# Shaping an antibody against an AlpA family regulator

The target is an AlpA family transcriptional regulator from Actinomycetes, possibly one domain of a larger protein. The binder is an antibody Fv, with its heavy chain (HC) and light chain (LC) each numbered sequentially.

Target sequence: MSEFGEFVGGAEIGRLFGISRQRVYQLTSRADFPEPVAQLAMGNVWRTEDVRGWARNHGRAMPGDDPV

Starting antibody: VH: EVQLVQSGGDLVQPGGSLRLSCAVSGFTVSSYVMTWVRQAPGRGLEWVSLINYDGNTYYADSVKGRFTISRDNSKNTLYLQMNSLRVEDTAVYYCARLALYYGGGGGLAYWGQGTLVTVSS VL: DIQMTQSPSALSASVGDRVTITCQASQDIDTELNWYQQKPGKAPKLLIYDASKLHTGVPSRFSGGGSGTDFTFTISSLQPEDIATYYCHQTWDYPYTFGQGTKVELK

The predicted pose of the binder on its target:
Amino acid sequence: MSEFGEFVGGAEIGRLFGISRQRVYQLTSRADFPEPVAQLAMGNVWRTEDVRGWARNHGRAMPGDDPV
Amino acid sequence: EVQLVQSGGDLVQPGGSLRLSCAVSGFTVSSYVMTWVRQAPGRGLEWVSLINYDGNTYYADSVKGRFTISRDNSKNTLYLQMNSLRVEDTAVYYCARLALYYGGGGGLAYWGQGTLVTVSS
Amino acid sequence: DIQMTQSPSALSASVGDRVTITCQASQDIDTELNWYQQKPGKAPKLLIYDASKLHTGVPSRFSGGGSGTDFTFTISSLQPEDIATYYCHQTWDYPYTFGQGTKVELK
Repeated sequence: MSEFGEFVGGAEIGRLFGISRQRVYQLTSRADFPEPVAQLAMGNVWRTEDVRGWARNHGRAMPGDDPV
Repeated sequence: EVQLVQSGGDLVQPGGSLRLSCAVSGFTVSSYVMTWVRQAPGRGLEWVSLINYDGNTYYADSVKGRFTISRDNSKNTLYLQMNSLRVEDTAVYYCARLALYYGGGGGLAYWGQGTLVTVSS
Repeated sequence: DIQMTQSPSALSASVGDRVTITCQASQDIDTELNWYQQKPGKAPKLLIYDASKLHTGVPSRFSGGGSGTDFTFTISSLQPEDIATYYCHQTWDYPYTFGQGTKVELK
């Protein structure tokens, strides 16, 4: 939880889930993945809590969750 | 200790109704994805329904409009309300909880003991 | 709906044999695939999640692999307690369908 604030980009999602940039692109392209709150030249921006909700729906723990 | 204890199975006539219960302990029922899976005698596993962390629900086409998944946090219990039952709904019904894992998406790691529903004239 | 096709539907093998089961998805599901073991009268047990990752407490003779549409499940050296039916299960899109199952028996 330490370095992640209210918003995350693709790089932050990769660190949260422990996956490569290519895998982040695949996951964030799913129909049920949250809509970004902004689209910047450097990439999409999502609300961290939207990503957390999606992660829990898919069995993916994030810092601050109670896994297993 | 995580436990899922099921009840409510019965013999019912076609067109009847039944409510299955899955009382959970060791976790809060609303904090995890909960799933119903059924298995007709001598047959394979069939996904029936789930309720997501956010409360959204999804159903197999074979049960849409007839079955309703729900949860009651005050009783820490998952339910499956089954209406307009058909002979082909005869099965052992399992409740299951999705695991959360760091580094990857989890599967259904915790299961109830199963309860038999028989739909017969 | 995503169809999951397992092969074979049944097999016979001896203790110590390498057993391989395949699962094919009707569309790309990335690695959103799980494997379960089920013995008669019992609830399924999760063995493999996310295509290749071993669930806690599962013996290392069990493994999974693949991505996209083609997946494999392997028992490196079959033990008597591994006699069961095995199911693959996709969680890419609703309905979250299972394969039809593979019954593993002793020869």

The site has two parts. One runs from a helix carrying R56, N57 and H58 into the tail, G59 through V68. The other includes F17, R23 and R30. Residues without an HC or LC label always belong to the target.

Initially, the first two HC loops meet R56 and N57, CDR-H3 lies along the tail, and the LC faces R23, R30 and R60. Each candidate is built on the best design so far, the parent sequence, and compared with it. All structures and binding outcomes here are computed, and none has been measured.

## The helix end and nearby arginines

Modeling suggests that with HC N52D, HC G105S and LC E32D, the binder gains affinity. HC S105 adds a hydroxyl that hydrogen bonds to the backbone of H58, which the glycine only brushed. HC D52 still rests against N57, while the shorter LC D32 keeps the salt bridge to R30 and gives up the one to R60. Nearby, the HC S31 backbone picks up a hydrogen bond to R56 as HC Y53 loses one. The new bonds may help, though no single change can take the credit. All three carry forward.

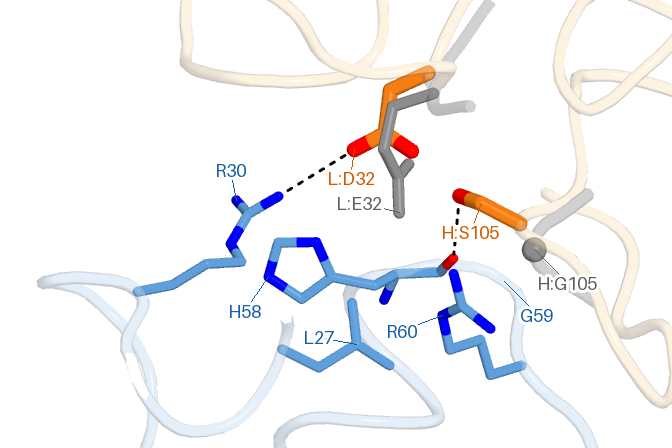
LC E32D and HC G105S near R30, H58 and R60, with old side chains in gray, new ones in orange and target residues in blue. Dashes in these pictures mark polar contacts in a single prediction; the discussion ignores those that don't recur across predictions.

## CDR-H3 along the tail

Following HC G104N and HC Y110D, the binder is predicted to bind much less tightly. HC G104 only grazed G59 and R60, while HC Y110 lay against V68. The candidate has no reliable pose, but trading an aromatic ring for a charge beside a valine plausibly costs hydrophobic contact.

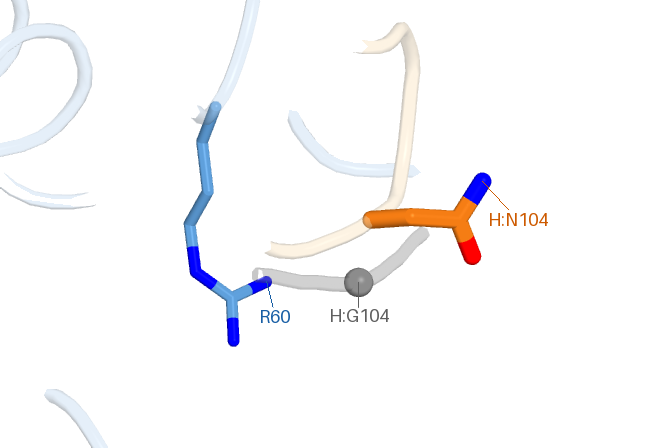
HC G104N beside R60.

HC Y102W with HC G104L leaves the modeled hold on the target far looser. The tryptophan keeps the tyrosine's contacts with A61, M62 and P63 and adds P67, while the leucine remains at the margin. However, HC G103 loses its backbone bond to F17, and HC L100 shifts from R60 and D65 to P67. The added bulk may displace the loop.

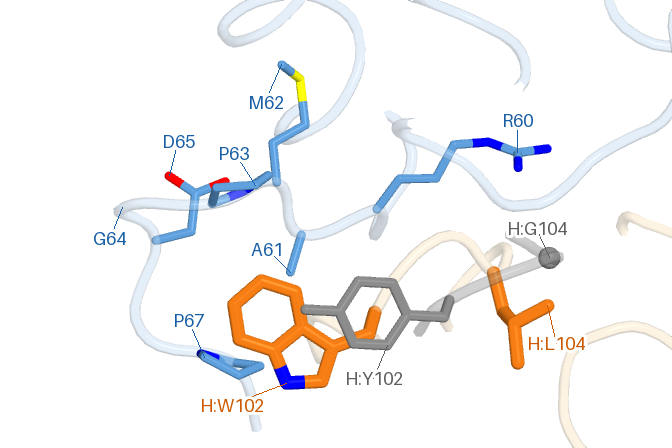
HC Y102W and HC G104L with the tail around R60, A61, M62, P63 and P67.

Relative to the parent sequence, HC S31N, HC G106F and LC T31G make the predicted interaction much weaker. No dependable pose emerges. In the parent, HC S31 and HC G106 bond through their backbones to R56 and G59, and LC T31 hardly reaches R23. A phenyl ring may be difficult to fit where two backbones approach so closely.

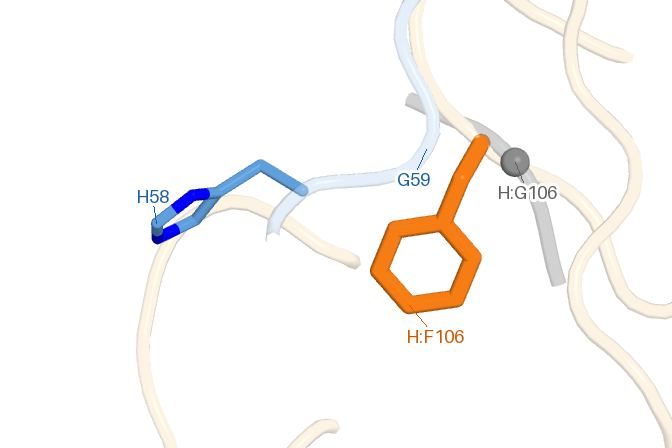
HC G106F next to H58 and G59.

The HC L98Y, HC Y101V and HC G104E variant is likely to bind far less avidly. HC L98 sat against G59, and HC Y101 paired its backbone with G59 and A61 while touching V68. The new arrangement is uncertain, but all three changes reshape a loop that follows the tail closely, including the glycine beside G59 and R60.

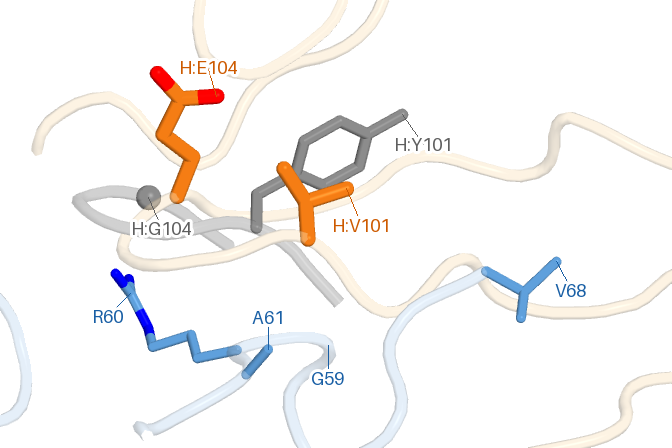
HC Y101V and HC G104E with G59, R60, A61 and V68.

Together, HC V33N, HC L100F and HC Y102E sharply reduce predicted affinity, and the model cannot place the binder with confidence. HC V33 lay against N57, HC L100 nestled among R56, G59, R60, A61 and D65, and HC Y102 covered A61 through P63. Making two of these positions polar while enlarging the third probably spoils the fit.

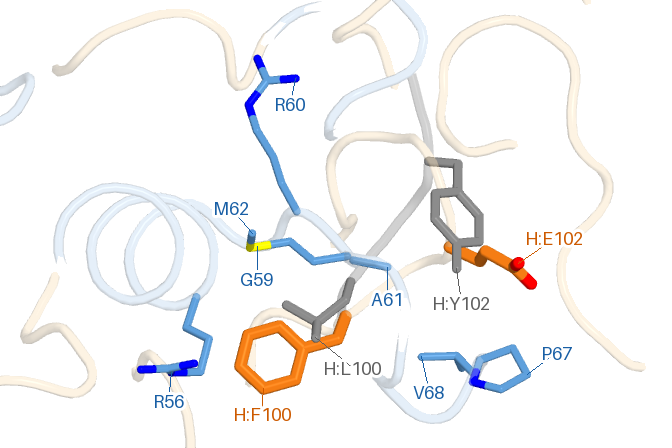
HC L100F and HC Y102E among R56, G59, A61, M62 and V68.

Modeling suggests that upon HC D52Y, HC L100N and HC G103D, the binder loses much of its affinity. Again the pose is unresolved. A large ring replaces the aspartate against N57, an amide replaces the leucine against the tail, and a charged residue replaces the glycine bonded to F17. Any of these could be responsible.

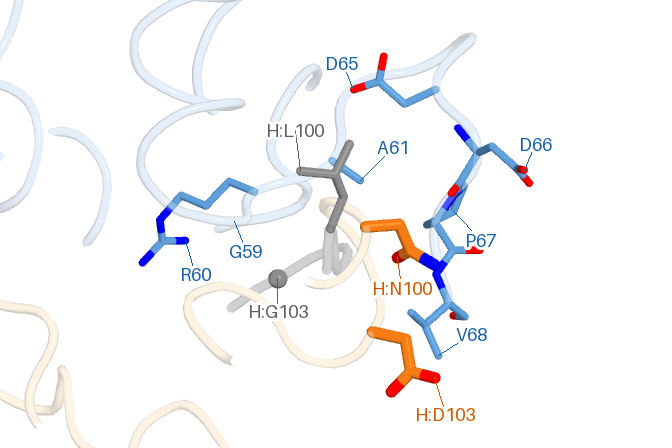
HC L100N and HC G103D, overlaid on the parent's pose, near G59, R60, A61 and D65.

After HC L100T and HC Y101F, the binder is expected to bind much less tightly. The threonine reaches only G59, leaving the leucine's contacts with R56, R60, A61 and D65 behind. The phenylalanine preserves the backbone bonds to G59 and A61 but no longer touches V68. Although the LC regains bonds to R23 and R60, these apparently cannot replace the lost packing.

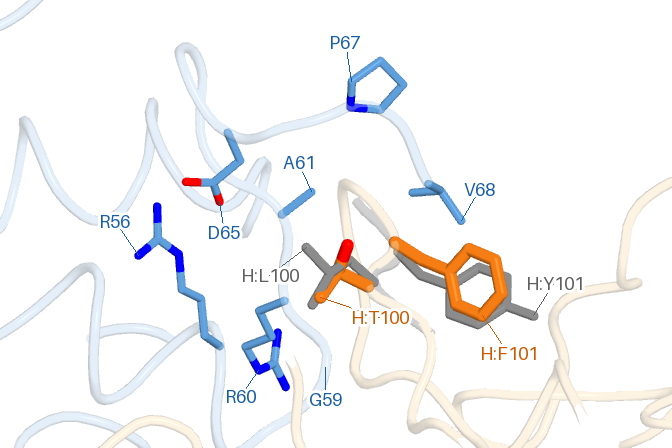
HC L100T and HC Y101F with R56, G59, A61, D65 and V68.

## Around N57 and the tail

HC D52G with HC Y102F leaves the predicted grip looser. Glycine scarcely meets N57, and neighboring HC D54 loses its hydrogen bond to that residue, suggesting that a side chain at HC 52 helps organize this patch. The phenylalanine stays on A61 and M62 but exchanges P63 for P67. LC D32 also switches from R30 to R60.

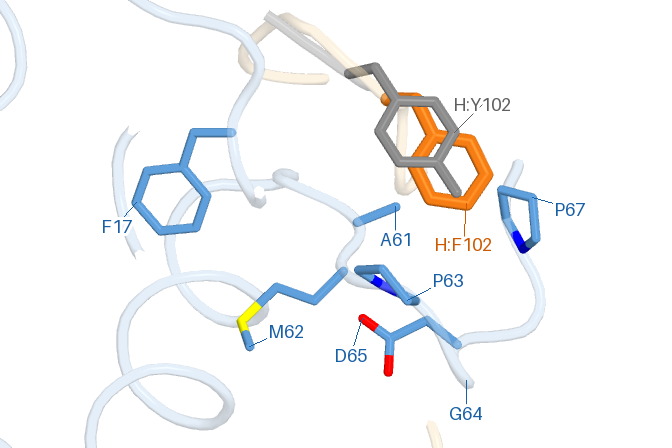
HC Y102F beside A61, M62, P63 and P67.

Compared with the parent sequence, HC V33L, HC D52T and HC G104P make the computed interaction far weaker. The first two alter side chains that sat against N57, and proline restricts the backbone where glycine skirted G59 and R60. Without a trustworthy pose, crowding and loop strain are both only possibilities.

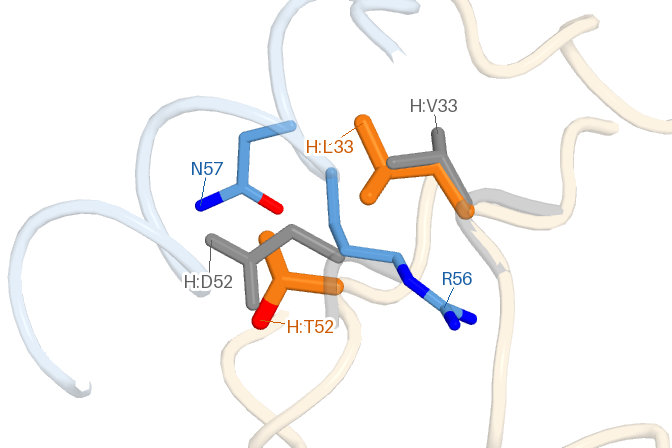
HC V33L and HC D52T, superimposed on the parent's pose, near R56 and N57.

The HC L100D, HC Y101K and HC S105H variant is expected to bind far less avidly, and it has no settled pose. Charges replace the leucine and tyrosine lying along the tail, with the aspartate potentially close to acidic D65. Histidine also removes the small hydroxyl that bonded to the H58 backbone.

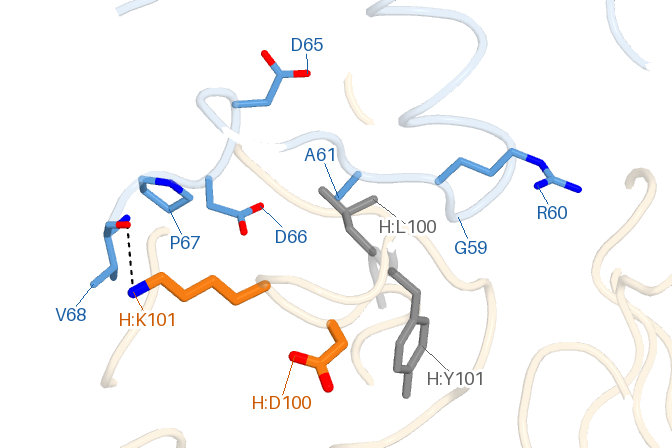
HC L100D and HC Y101K with G59, A61, D65 and V68.

## R30, R56 and the edges of the site

The combination of HC S31D, HC A99G and LC W92F enhances predicted affinity. HC D31 retains the backbone bond to R56, and HC G99 stays marginal to G59 and V68. LC F92 still lies against R30, though without the tryptophan's backbone bond.

Around them, LC D30 gains a salt bridge to R30, LC T31 bonds to R23, and HC G106 takes over from HC S105 in bonding to H58. The smaller side chains may let the loops settle, and extra negative charge may suit the arginines. These three changes join the parent sequence.

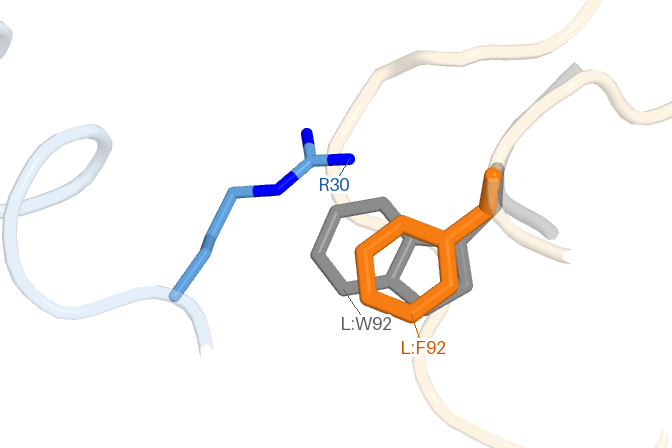
LC W92F beside R30.

Modeling indicates that with HC V33P, HC G103A and LC F92L, the binder loses affinity. Proline keeps the N57 contact and adds R56, but alanine loses the backbone bond to F17 and leucine only skims R30. Glycine may allow a turn that alanine disfavors, and a flat ring may suit arginine better than a branched chain.

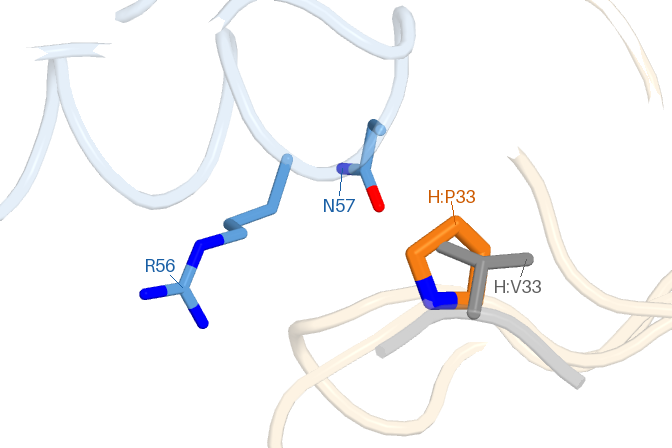
HC V33P with R56 and N57.

Following HC N56K and HC Y102R, the binder is predicted to bind about as tightly as the parent sequence. Neither residue at HC 56 makes a lasting contact. Arginine keeps the tyrosine's contact with A61 and adds hydrogen bonds to the L16 and A61 backbones. An aromatic ring therefore seems dispensable at HC 102, but the extra bonds bring no evident gain, and the parent stays.

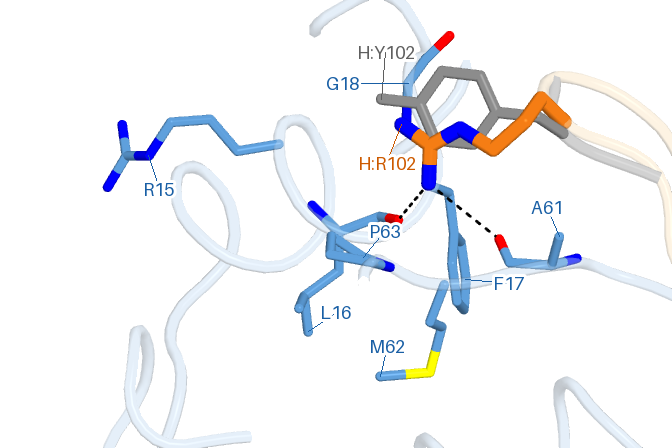
HC Y102R near L16, F17 and A61.

HC V29I with LC Y96W leaves the modeled hold tighter. Neither residue at HC 29 touches the target consistently, and the tryptophan loses even the tyrosine's faint contact with N57 and H58. The contacts do not explain this gain, although larger hydrophobic side chains might support the loops from within the antibody. Both changes carry forward.

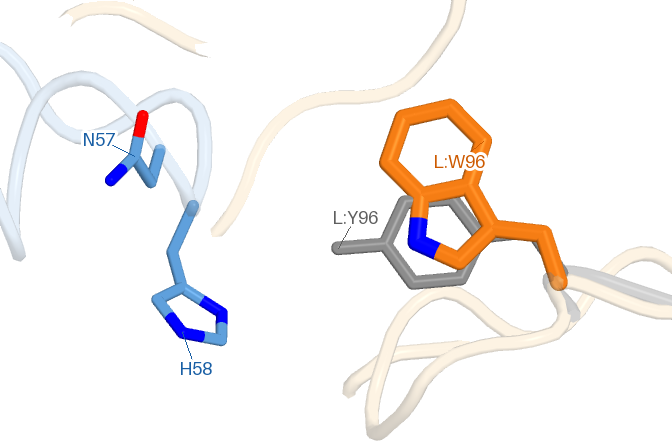
LC Y96W with N57 and H58.

## V68 and its surroundings

Relative to the parent sequence, HC Y32I and HC Y101L make the predicted interaction weaker. Isoleucine drops the tyrosine's light contact with R56 and D66. Leucine maintains the backbone bonds to G59 and A61 but misses V68, and HC G103 loses its bond to F17. As with the earlier phenylalanine, backbone pairing survives while the V68 contact disappears.

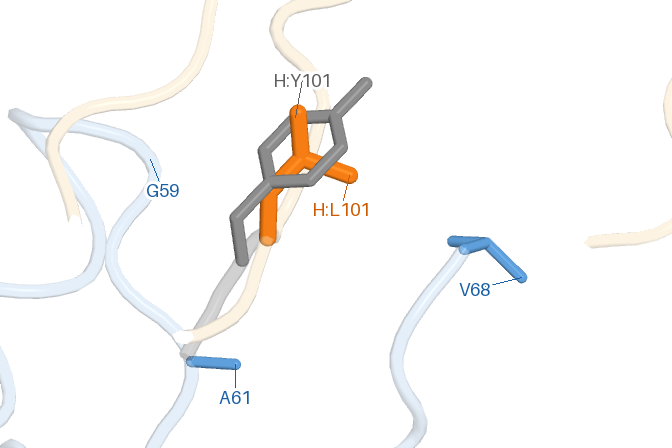
HC Y101L near G59, A61 and V68.

The HC D31Q, HC G106Y and HC Y110L variant is likely to bind much less avidly. Glutamine keeps the backbone bond to R56 but removes a negative charge. HC Y106 now lies against G59 and V68, retaining the G59 backbone bond and losing the one to H58. Both HC L110 and HC Y101 lose V68, so the new ring may be intruding on an existing fit. LC D30 also loses R30.

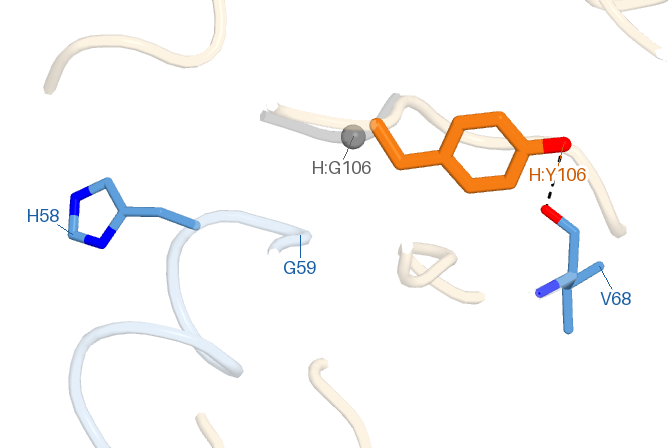
HC G106Y with H58, G59 and V68.

Together, HC G103Q, LC H55Q and LC F92Q greatly reduce computed affinity. HC Q103 loses the bond to F17, LC Q55 loses a marginal contact with V68, and LC Q92 replaces ring packing on R30 with hydrogen bonds. Contacts from HC D31 to R56, HC L100 to D65 and HC Y101 to V68 also vanish, suggesting a broader shift that the new bonds cannot offset.

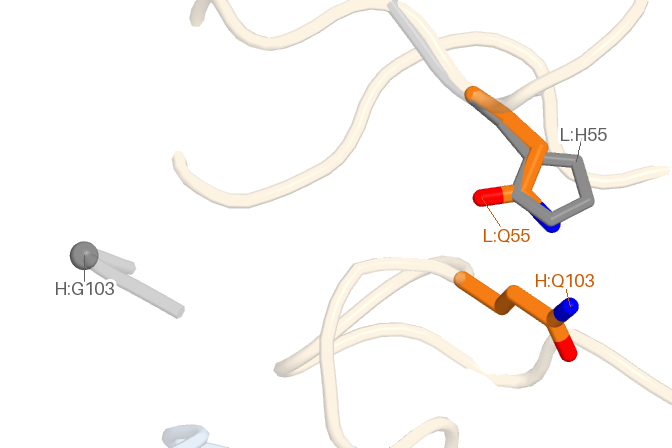
HC G103Q and LC H55Q, with the parent overlaid on the new pose and no target residue close enough to draw.

## What this target wants

The best design overall is the candidate that adds HC V29I and LC Y96W. It also carries HC S31D, HC N52D, HC A99G, HC G105S, LC E32D and LC W92F. It is predicted to bind far better than the starting antibody, with a confidently modeled interface.

Final antibody: VH: EVQLVQSGGDLVQPGGSLRLSCAVSGFTISDYVMTWVRQAPGRGLEWVSLIDYDGNTYYADSVKGRFTISRDNSKNTLYLQMNSLRVEDTAVYYCARLGLYYGGSGGLAYWGQGTLVTVSS VL: DIQMTQSPSALSASVGDRVTITCQASQDIDTDLNWYQQKPGKAPKLLIYDASKLHTGVPSRFSGGGSGTDFTFTISSLQPEDIATYYCHQTFDYPWTFGQGTKVELK

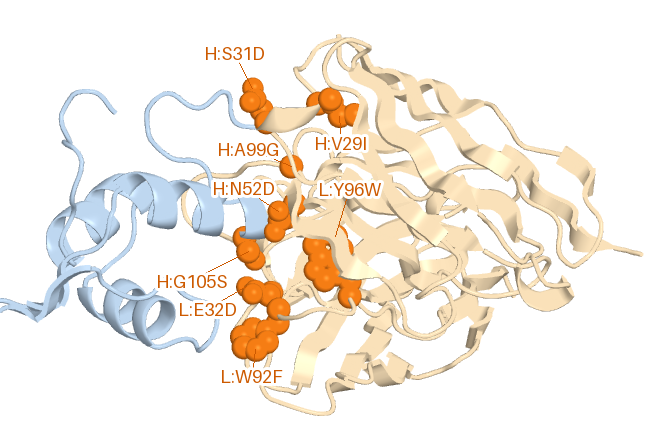
The final complex, with the target in pale blue, the binder in pale orange and side chains that differ from the start as orange spheres.

Because every candidate combines changes, preferences at individual positions remain inferences. Along the tail, the predictions favor HC L98 against H58 and G59, a leucine at HC 100 spanning R56 to D65, and tyrosines at HC 101 and HC 110 against V68. Backbone bonds from HC Y101, HC G103 and HC G106 secure the loop, and glycine is favored at HC 103, 104 and 106. HC 102 appears to accept tyrosine or arginine.

At the helix, they favor compact HC V33 and HC D52 against N57, supported by HC Y53 and HC D54, with HC D31 beside R56. On the LC, aspartates at 30 and 32 complement R23 and R30, and an aromatic ring at 92 lies against R30. HC I29 and LC W96 are favored together for reasons the contacts leave open.

The predictions argue against adding bulk at those CDR-H3 glycines, replacing the leucine and tyrosine at HC 100 and 101, and giving up close packing for extra polar contacts.